Side-chain substitutions in a minibinder against SUMO

The target was the small ubiquitin-related modifier (SUMO) of flowering plants.

Target sequence: MSATQEEDKKPGEQGGAHINLKVKGQDGNEVFFRIKRSTQLKKLMNAYCDRQSVDFNSIAFLFDGRRLRAEQTPDELDMEDGDEIDAMLHQTGGGGANGLNLLCI

Starting binder: QKLIIKAKTEGDDLYIYIYYKEDDDLEYRIEFKGLKSKKAIKKRIKYIEEKIKKAKSEEVKRFYYYIYKYLLKLLQ

Structure prediction before any mutation:
């Protein structure tokens, strides 16, 4: 057992079961989530879509420029407290492998 | 399922924080900031009205309706 220099019962704000994530929409709207690290991101995505009145199939969630999948968890992606997710209108155009399907213009 | 609305004044700005706990696994927060006047509050009310119109579930409609009622009280 590492002898932790623990303060009193301060709720775990880091390295605990939950982390804080910010989801930033294309309209600049921000929704802050506190989610358990073992919870599938589908729960966050559904909550965002329901509250923002956005069709789940029309939106992509990006973390570090990569598209998130609903079955992934913060643990699997090594997300940390304060990380940001971008919510973007899904563009179907058969571009590159990433979520950045830029028109070559 | 728990909805909490808190208001905080900082200088001339009003901030409204809306907390919603879905369950032990997920909770979220929405912030309204820059509410410096009744005009700004009215703009936010119109935004919420649009959210109510677009909501696909009764739970989400009820969520925004509580926020709507709160904002209306601020104009009183």
């Amino acid at each position: 057992m590492s002898a932790t220099q623990e303060e009193d019962k301060k709720p775990g704000e880091q390295g605990g079961a939950h982390i804080n994530l910010k989801v930033k929409g294309q309209d600049g709207n921000e929704v802050f989530f506190r989610i358990k690290r073992s919870t599938q991101l589908k729960k966050l995505m559904n909550a965002y879509c329901d509250r923002q009145s956005v069709d789940f199939n029309s939106i992509a969630f990006l973390f570090d420029g990569r598209r998130l999948r609903a079955e992934q968890t913060p643990d699997e992606l090594d997300m940390e407290d304060g990380d940001e997710i971008d919510a973007m209108l899904h563009q179907t155009g058969g571009g590159g492998a990433n979520g950045l399907n830029l028109l070559c213009i | 399922q728990k909805l909490i609305i808190k208001a905080k004044t900082e200088g001339d700005d009003l901030y409204i924080y809306i907390y919603y706990k879905e369950d032990d696994d997920l909770e979220y927060r929405i912030e309204f900031k820059g509410l410096k006047s009744k005009k700004a509050i009215k703009k936010r009310i119109k935004y919420i009205e649009e959210k109510i119109k677009k909501a696909k579930s009764e739970e989400v409609k009820r969520f925004y309706y509580y926020i709507y009622k709160y904002l209306l009280k601020l104009l009183q």

All structures and changes in binding described here were predicted by computer, and none was measured experimentally.

Trial 1. The starting binder received I30R, A55P and F63D. On its third strand, I30 had rested against target V31, while loop residue A55 grazed target S53 and helical F63 leaned on target R51. Under these substitutions, predicted affinity fell steeply. No reliable bound arrangement emerged, and the starting design remained the incumbent. Placing charges at two nonpolar contacts may have been costly, though the proline could also have contributed.

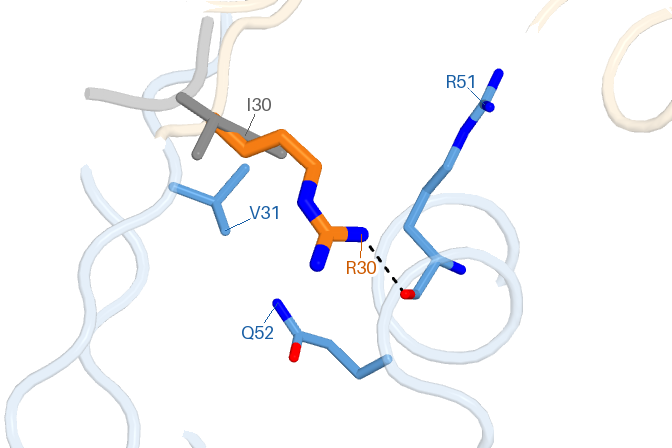
Binder substitution I30R near target V31, R51 and Q52, with the old side chain gray, the new one orange and target residues blue. These views use one predicted model apiece and draw its polar contacts as dashes; the text follows the consensus of the predictions, so the two can differ.

Trial 2. I30T came with V60A and Y64D in the second helix. I30 had touched target V31, V60 had lain against target D50 and R51, and Y64 had covered that arginine and hydrogen-bonded to its backbone. Computed binding came out weaker than the incumbent's. D64 formed a salt bridge with target R51, but T30 and A60 hardly reached the target. The new charge pair apparently could not repay the lost packing.

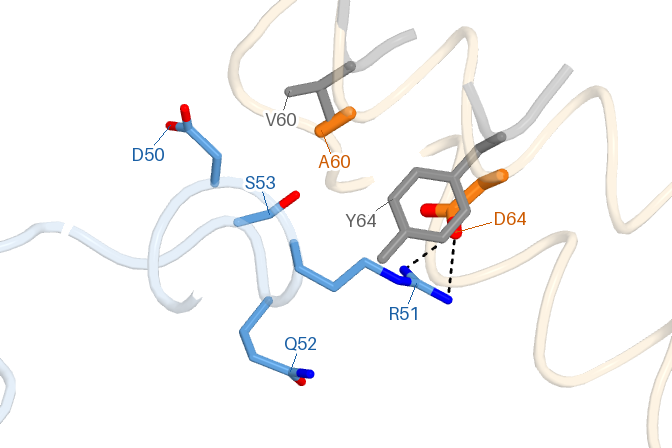
V60A and Y64D beside target D50, R51, Q52 and S53.

Trial 3. Y20Q, D23H and E31L were combined. On the second strand, Y20 had brushed target R51 and D23 had formed a salt bridge with target K43; on the third, E31 had touched target F32. The change seemed to hurt predicted binding badly, leaving no credible complex. Losing the charge pair with target K43 was one plausible cause.

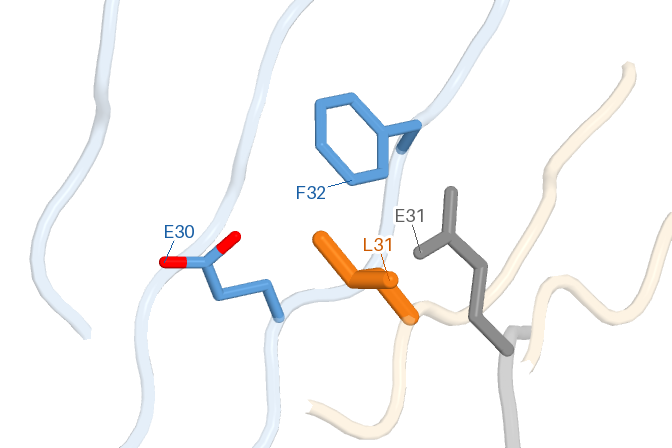
E31L near target E30 and F32.

Trial 4. K54R, V60A and Y64R altered the helices, where K54 had skimmed target S53, V60 had met target D50 and R51, and Y64 had lain along R51. With these in place, the binder was predicted to fall far short of the incumbent. Its position on the target became uncertain. An arginine at 64 would probably repel target R51, while alanine offered it less cover.

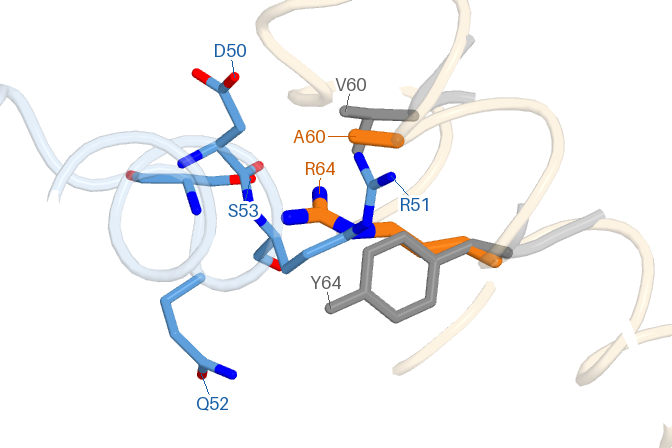
Y64R and V60A, overlaid on the incumbent's pose, near target D50, R51 and S53.

Trial 5. Y28F was paired with R44Q. Third-strand Y28 had sat against target V31, F33 and R51, hydrogen-bonding to the last; R44, in the first helix, had no lasting contact. Under this pair, predicted affinity rose sharply, and the variant became the incumbent. F28 gave up the hydrogen bond, kept the packing and also reached target A47. This largely nonpolar site probably preferred a ring without a hydroxyl to bury, although an indirect effect of Q44 could not be excluded.

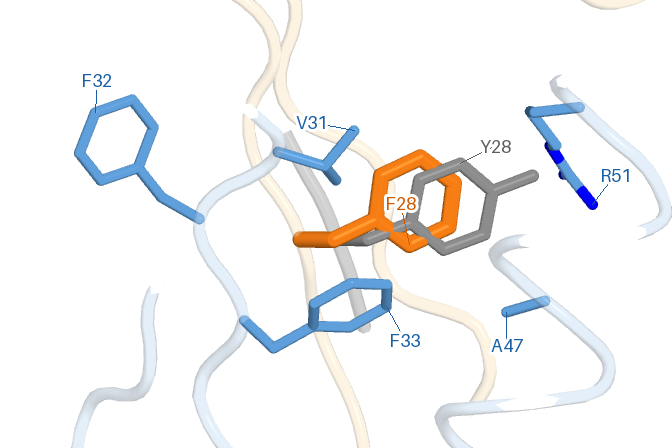
Y28F among target V31, F32, F33, A47 and R51.

Trial 6. Next came Y20E, E22I and I30L. Y20 had lightly touched target R51, its strand neighbor E22 had grazed target K43, A47 and R51, and I30 had met target V31. Modelled binding came out stronger than the incumbent's, and all three were carried forward. E20 formed a salt bridge with target R51, I22 rested against that arginine, and L30 still touched target V31. Binder F28 lost contact with target A47, as did F63 with target R51. Arginine offers both a charged tip and a hydrocarbon stem, so an acid beside a nonpolar residue may have suited it.

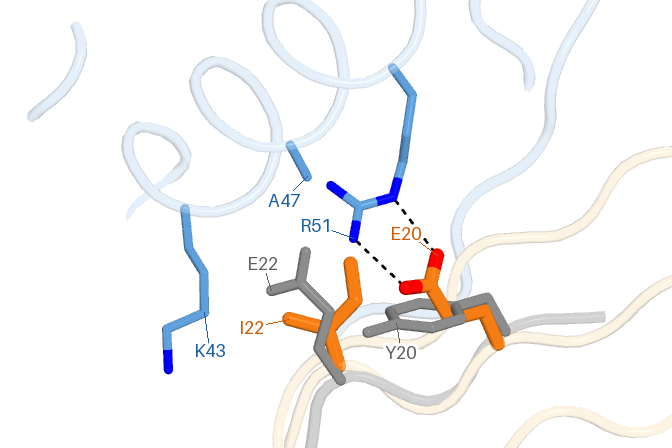
E22I and Y20E near target K43, A47 and R51.

Trial 7. E27D, E31Q and Y64F were all conservative. E27 had paired backbone to backbone with target R34, E31 had touched target F32, and Y64 had hydrogen-bonded to the backbone of target R51. The change appeared to damage predicted binding severely. D27 kept the pairing and added a salt bridge to target R34, and Q31 held its contact. However, F64 lacked the hydrogen bond and L30 slipped from target V31. Those losses may have mattered, but they hardly explained so large a drop.

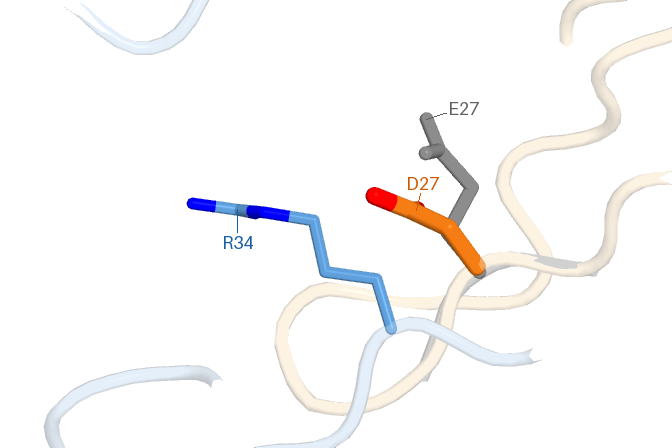
E27D beside target R34.

Trial 8. Y19F, F28V and V60Q were tried together. Second-strand Y19 had no regular contact, F28 had spanned target V31, F33 and R51, and V60 had adjoined target D50 and R51. With these in place, the binder was expected to underperform the incumbent by a wide margin. V28 reached only target F33. Q60 hydrogen-bonded to target D50 and S53, but both it and I22 lost their packing against target R51. Valine was probably too small to replace the ring.

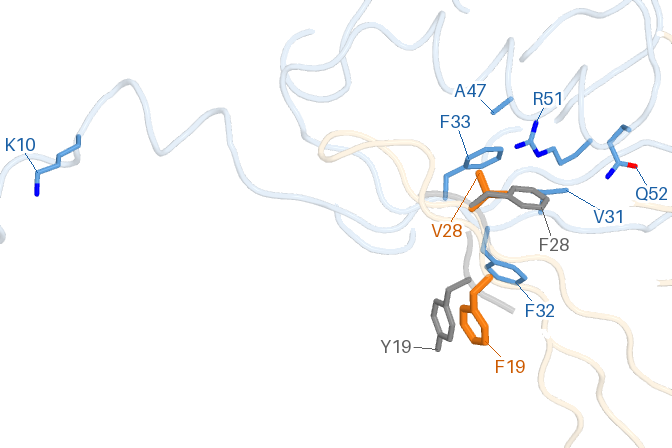
F28V and Y19F, with target V31, F33, A47 and R51 among the residues drawn.

Trial 9. D23Q, L26F and E27L altered the hairpin between the second and third strands. D23 had bridged to target K43, L26 had nestled among target F33, I35, K43 and L44, and E27 had paired with target R34. Under these substitutions, computed affinity dropped heavily, and no dependable pose was found. Phenylalanine may have crowded the leucine's pocket, though the missing acids could equally have been responsible.

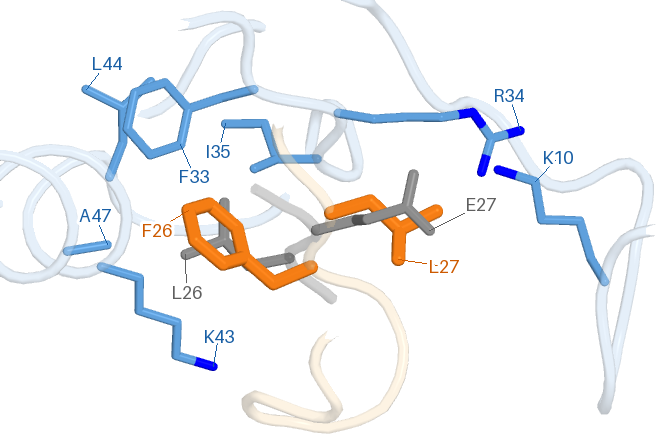
L26F and E27L near target F33, R34, I35, K43 and L44.

Trial 10. T9R fell in the first strand, S57K in the loop between the helices, and Y66N in the second helix. None of the old residues had consistently touched the target. Predicted binding came out stronger than the incumbent's, and this variant took its place. K57 lay against target D50 and formed a salt bridge with it, while R9 and N66 stayed clear. The new charge pair was the likeliest explanation, although it was never tested alone.

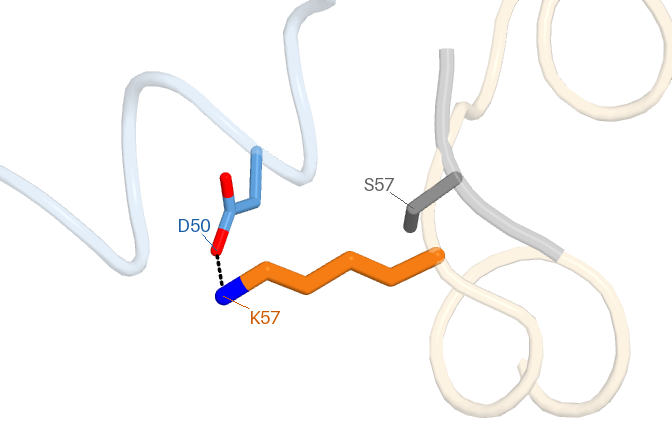
S57K beside target D50.

Trial 11. F28K, R29N and L30K changed consecutive third-strand positions. F28 had contacted target V31, F33 and R51, R29 had paired with the backbone of target F32 and leaned on its ring, and L30 had touched target V31. The change seemed highly harmful to modelled binding, and no convincing complex formed. Lysines were probably poor partners for a nonpolar patch bordered by an arginine.

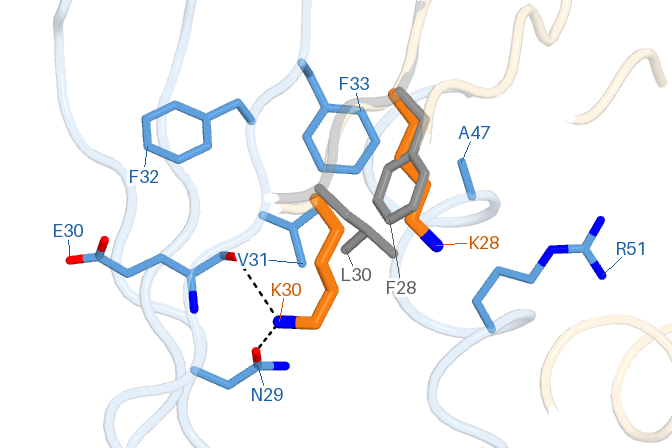
F28K and L30K near target V31, F32, F33 and R51.

Trial 12. A7S, at a first-strand site without steady contact, accompanied E20Y, which reversed an earlier substitution at the salt bridge to target R51. With both in place, the binder was predicted roughly to match the incumbent, which was retained. Y20 lay against target R51, while I22 no longer did. The arginine apparently accepted either an acid or an aromatic ring here, suggesting that Y20E alone had not driven the gain in trial 6.

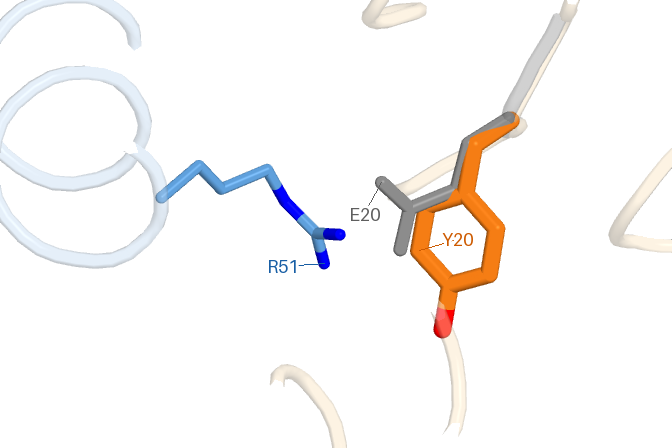
E20Y beside target R51.

Trial 13. F28Y, R29F and Y47F were introduced. F28 had occupied the site at target V31, F33 and R51, R29 had lain against target F32, and first-helix Y47 had grazed target N29 and Q52. Under these substitutions, predicted affinity declined greatly. Y28 and F29 preserved their predecessors' contacts, while F47 drifted from the target and E31 left target F32. The contacts explained little, but a penalty for the restored hydroxyl would agree with trial 5.

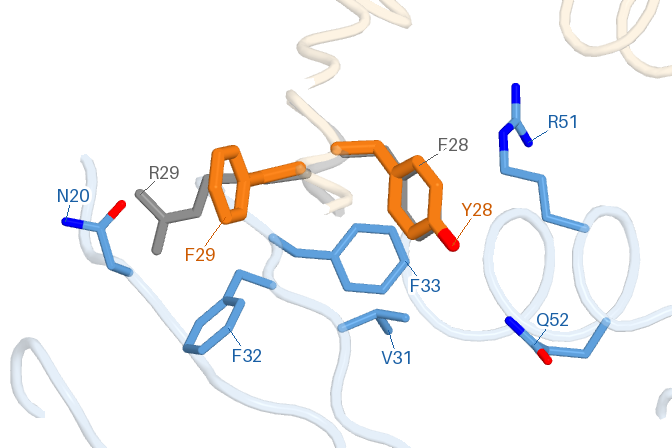
F28Y and R29F near target V31, F32, F33 and R51.

Trial 14. D25T was combined with V60K. In the hairpin loop, D25 had paired with the backbone of target K36, touched target T39 and formed a salt bridge with target K43; V60 had abutted target D50 and R51. Computed binding came out far weaker than the incumbent's, with no trustworthy placement of the binder. Removing an acid near target lysines and adding a lysine near a target arginine were both plausibly unfavorable.

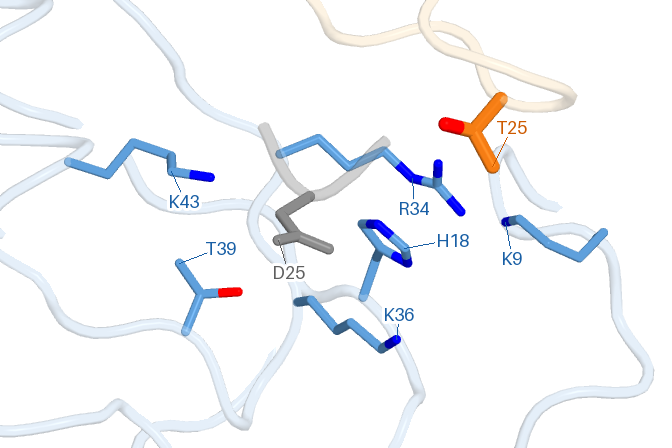
D25T, overlaid on the incumbent's pose, near target K36, T39 and K43.

Trial 15. I22D, F28Y and R29I replaced residues that had rested, respectively, on target R51, on target V31, F33 and R51, and on target F32. The change seemed to weaken predicted binding greatly. Y28 added a hydrogen bond to target Q52 and I29 kept the strand pairing, but D22 found no stable partner, and binder E59 lost its salt bridge to target R51. Reduced support for that arginine may have contributed. As in trial 13, the tyrosine's effect could not be separated from the loss of R29.

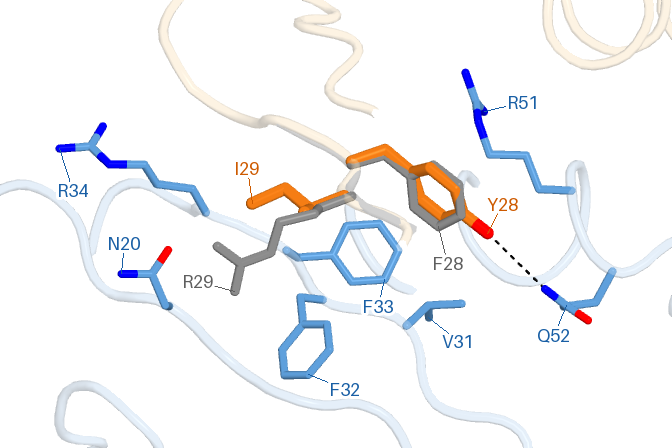
F28Y and R29I near target V31, F32, F33, R51 and Q52.

Trial 16. D23Q, D24L and V60E were combined. D23 had paired its charge with target K43, loop residue D24 had made a backbone hydrogen bond with target H18, and V60 had touched target D50 and R51. With these in place, the binder was predicted to trail the incumbent badly, and its pose was unresolved. The hairpin had lost negative charge, and E60 may have been repelled by target D50.

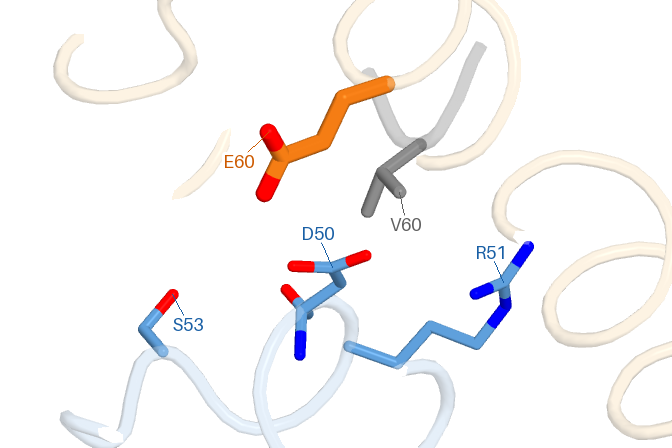
V60E, overlaid on the incumbent's pose, near target D50, R51 and S53.

Trial 17. I22L, E27Y and K54F followed. I22 had pressed against target R51, while E27 and K54 had made backbone hydrogen bonds with target R34 and S53, respectively. Under these substitutions, modelled affinity moved downward. Both backbone bonds survived and Y27 lay along target R34, but L22 only skimmed target A47 and R51, and E59 lost its salt bridge to the latter. A looser hold on target R51 was again a possible cause.

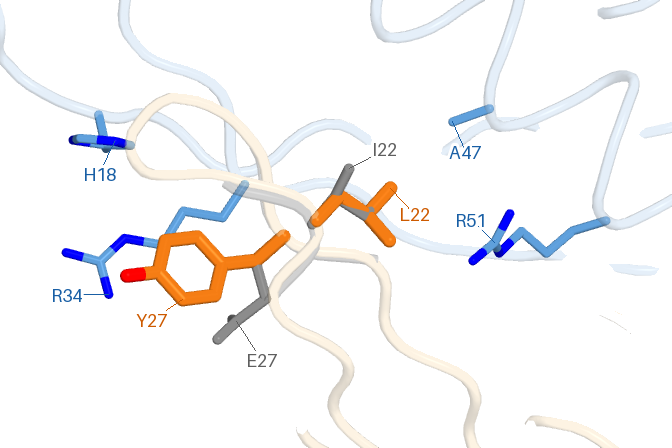
E27Y and I22L near target R34, A47 and R51.

Trial 18. D23G, D24H and K54W replaced the salt-bridge partner of target K43 and the residues hydrogen-bonded to target H18 and S53. Predicted binding came out much weaker than the incumbent's, and no well-defined complex appeared. Every variant lacking D23 had behaved this way, which suggested that its charge mattered, though each carried other substitutions.

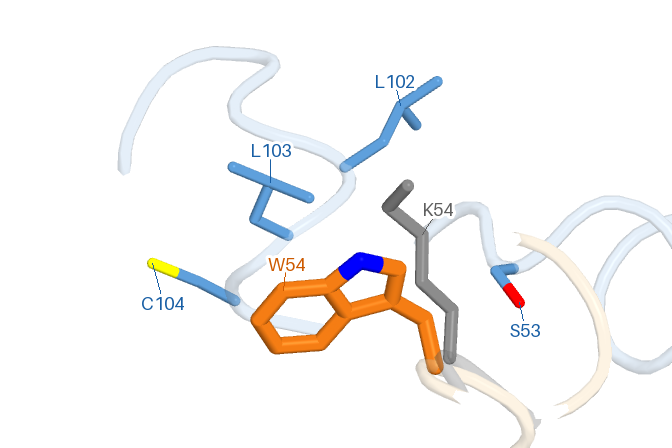
K54W, overlaid on the incumbent's pose, near target S53, L102, L103 and C104.

The best design was that of trial 10, carrying T9R, Y20E, E22I, Y28F, I30L, R44Q, S57K and Y66N. It was predicted to bind far better than the starting design, with a confidently modelled interface.

Final binder: QKLIIKAKREGDDLYIYIYEKIDDDLEFRLEFKGLKSKKAIKKQIKYIEEKIKKAKKEEVKRFYYNIYKYLLKLLQ

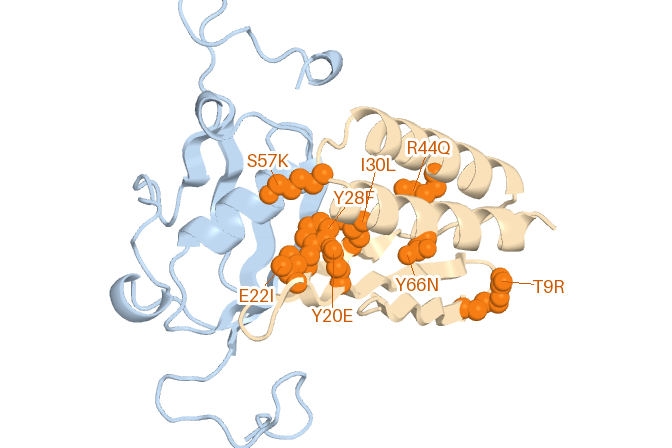
The final complex, with the target pale blue, the binder pale orange and side chains that differ from the start as orange spheres.

The predictions favored a binder strand paired with the target backbone at F32, R34 and K36, presenting leucine at 26, phenylalanine at 28 and a nonpolar residue at 30 to the surface formed by target V31, F33, I35 and L44. They favored acids at binder positions 23 to 25, near target K36 and K43, and a lysine at 57 opposite target D50. Target R51 was best served by packing from binder I22, V60 and Y64, the last with its hydroxyl, together with the charge of E59 and either glutamate or tyrosine at 20.

Since substitutions were always made in groups, these preferences remained inferences. The predictions argued against stripping acids from the hairpin, placing charged or smaller residues at 28, 30 or 60, and giving up nonpolar packing for an extra hydrogen bond or salt bridge.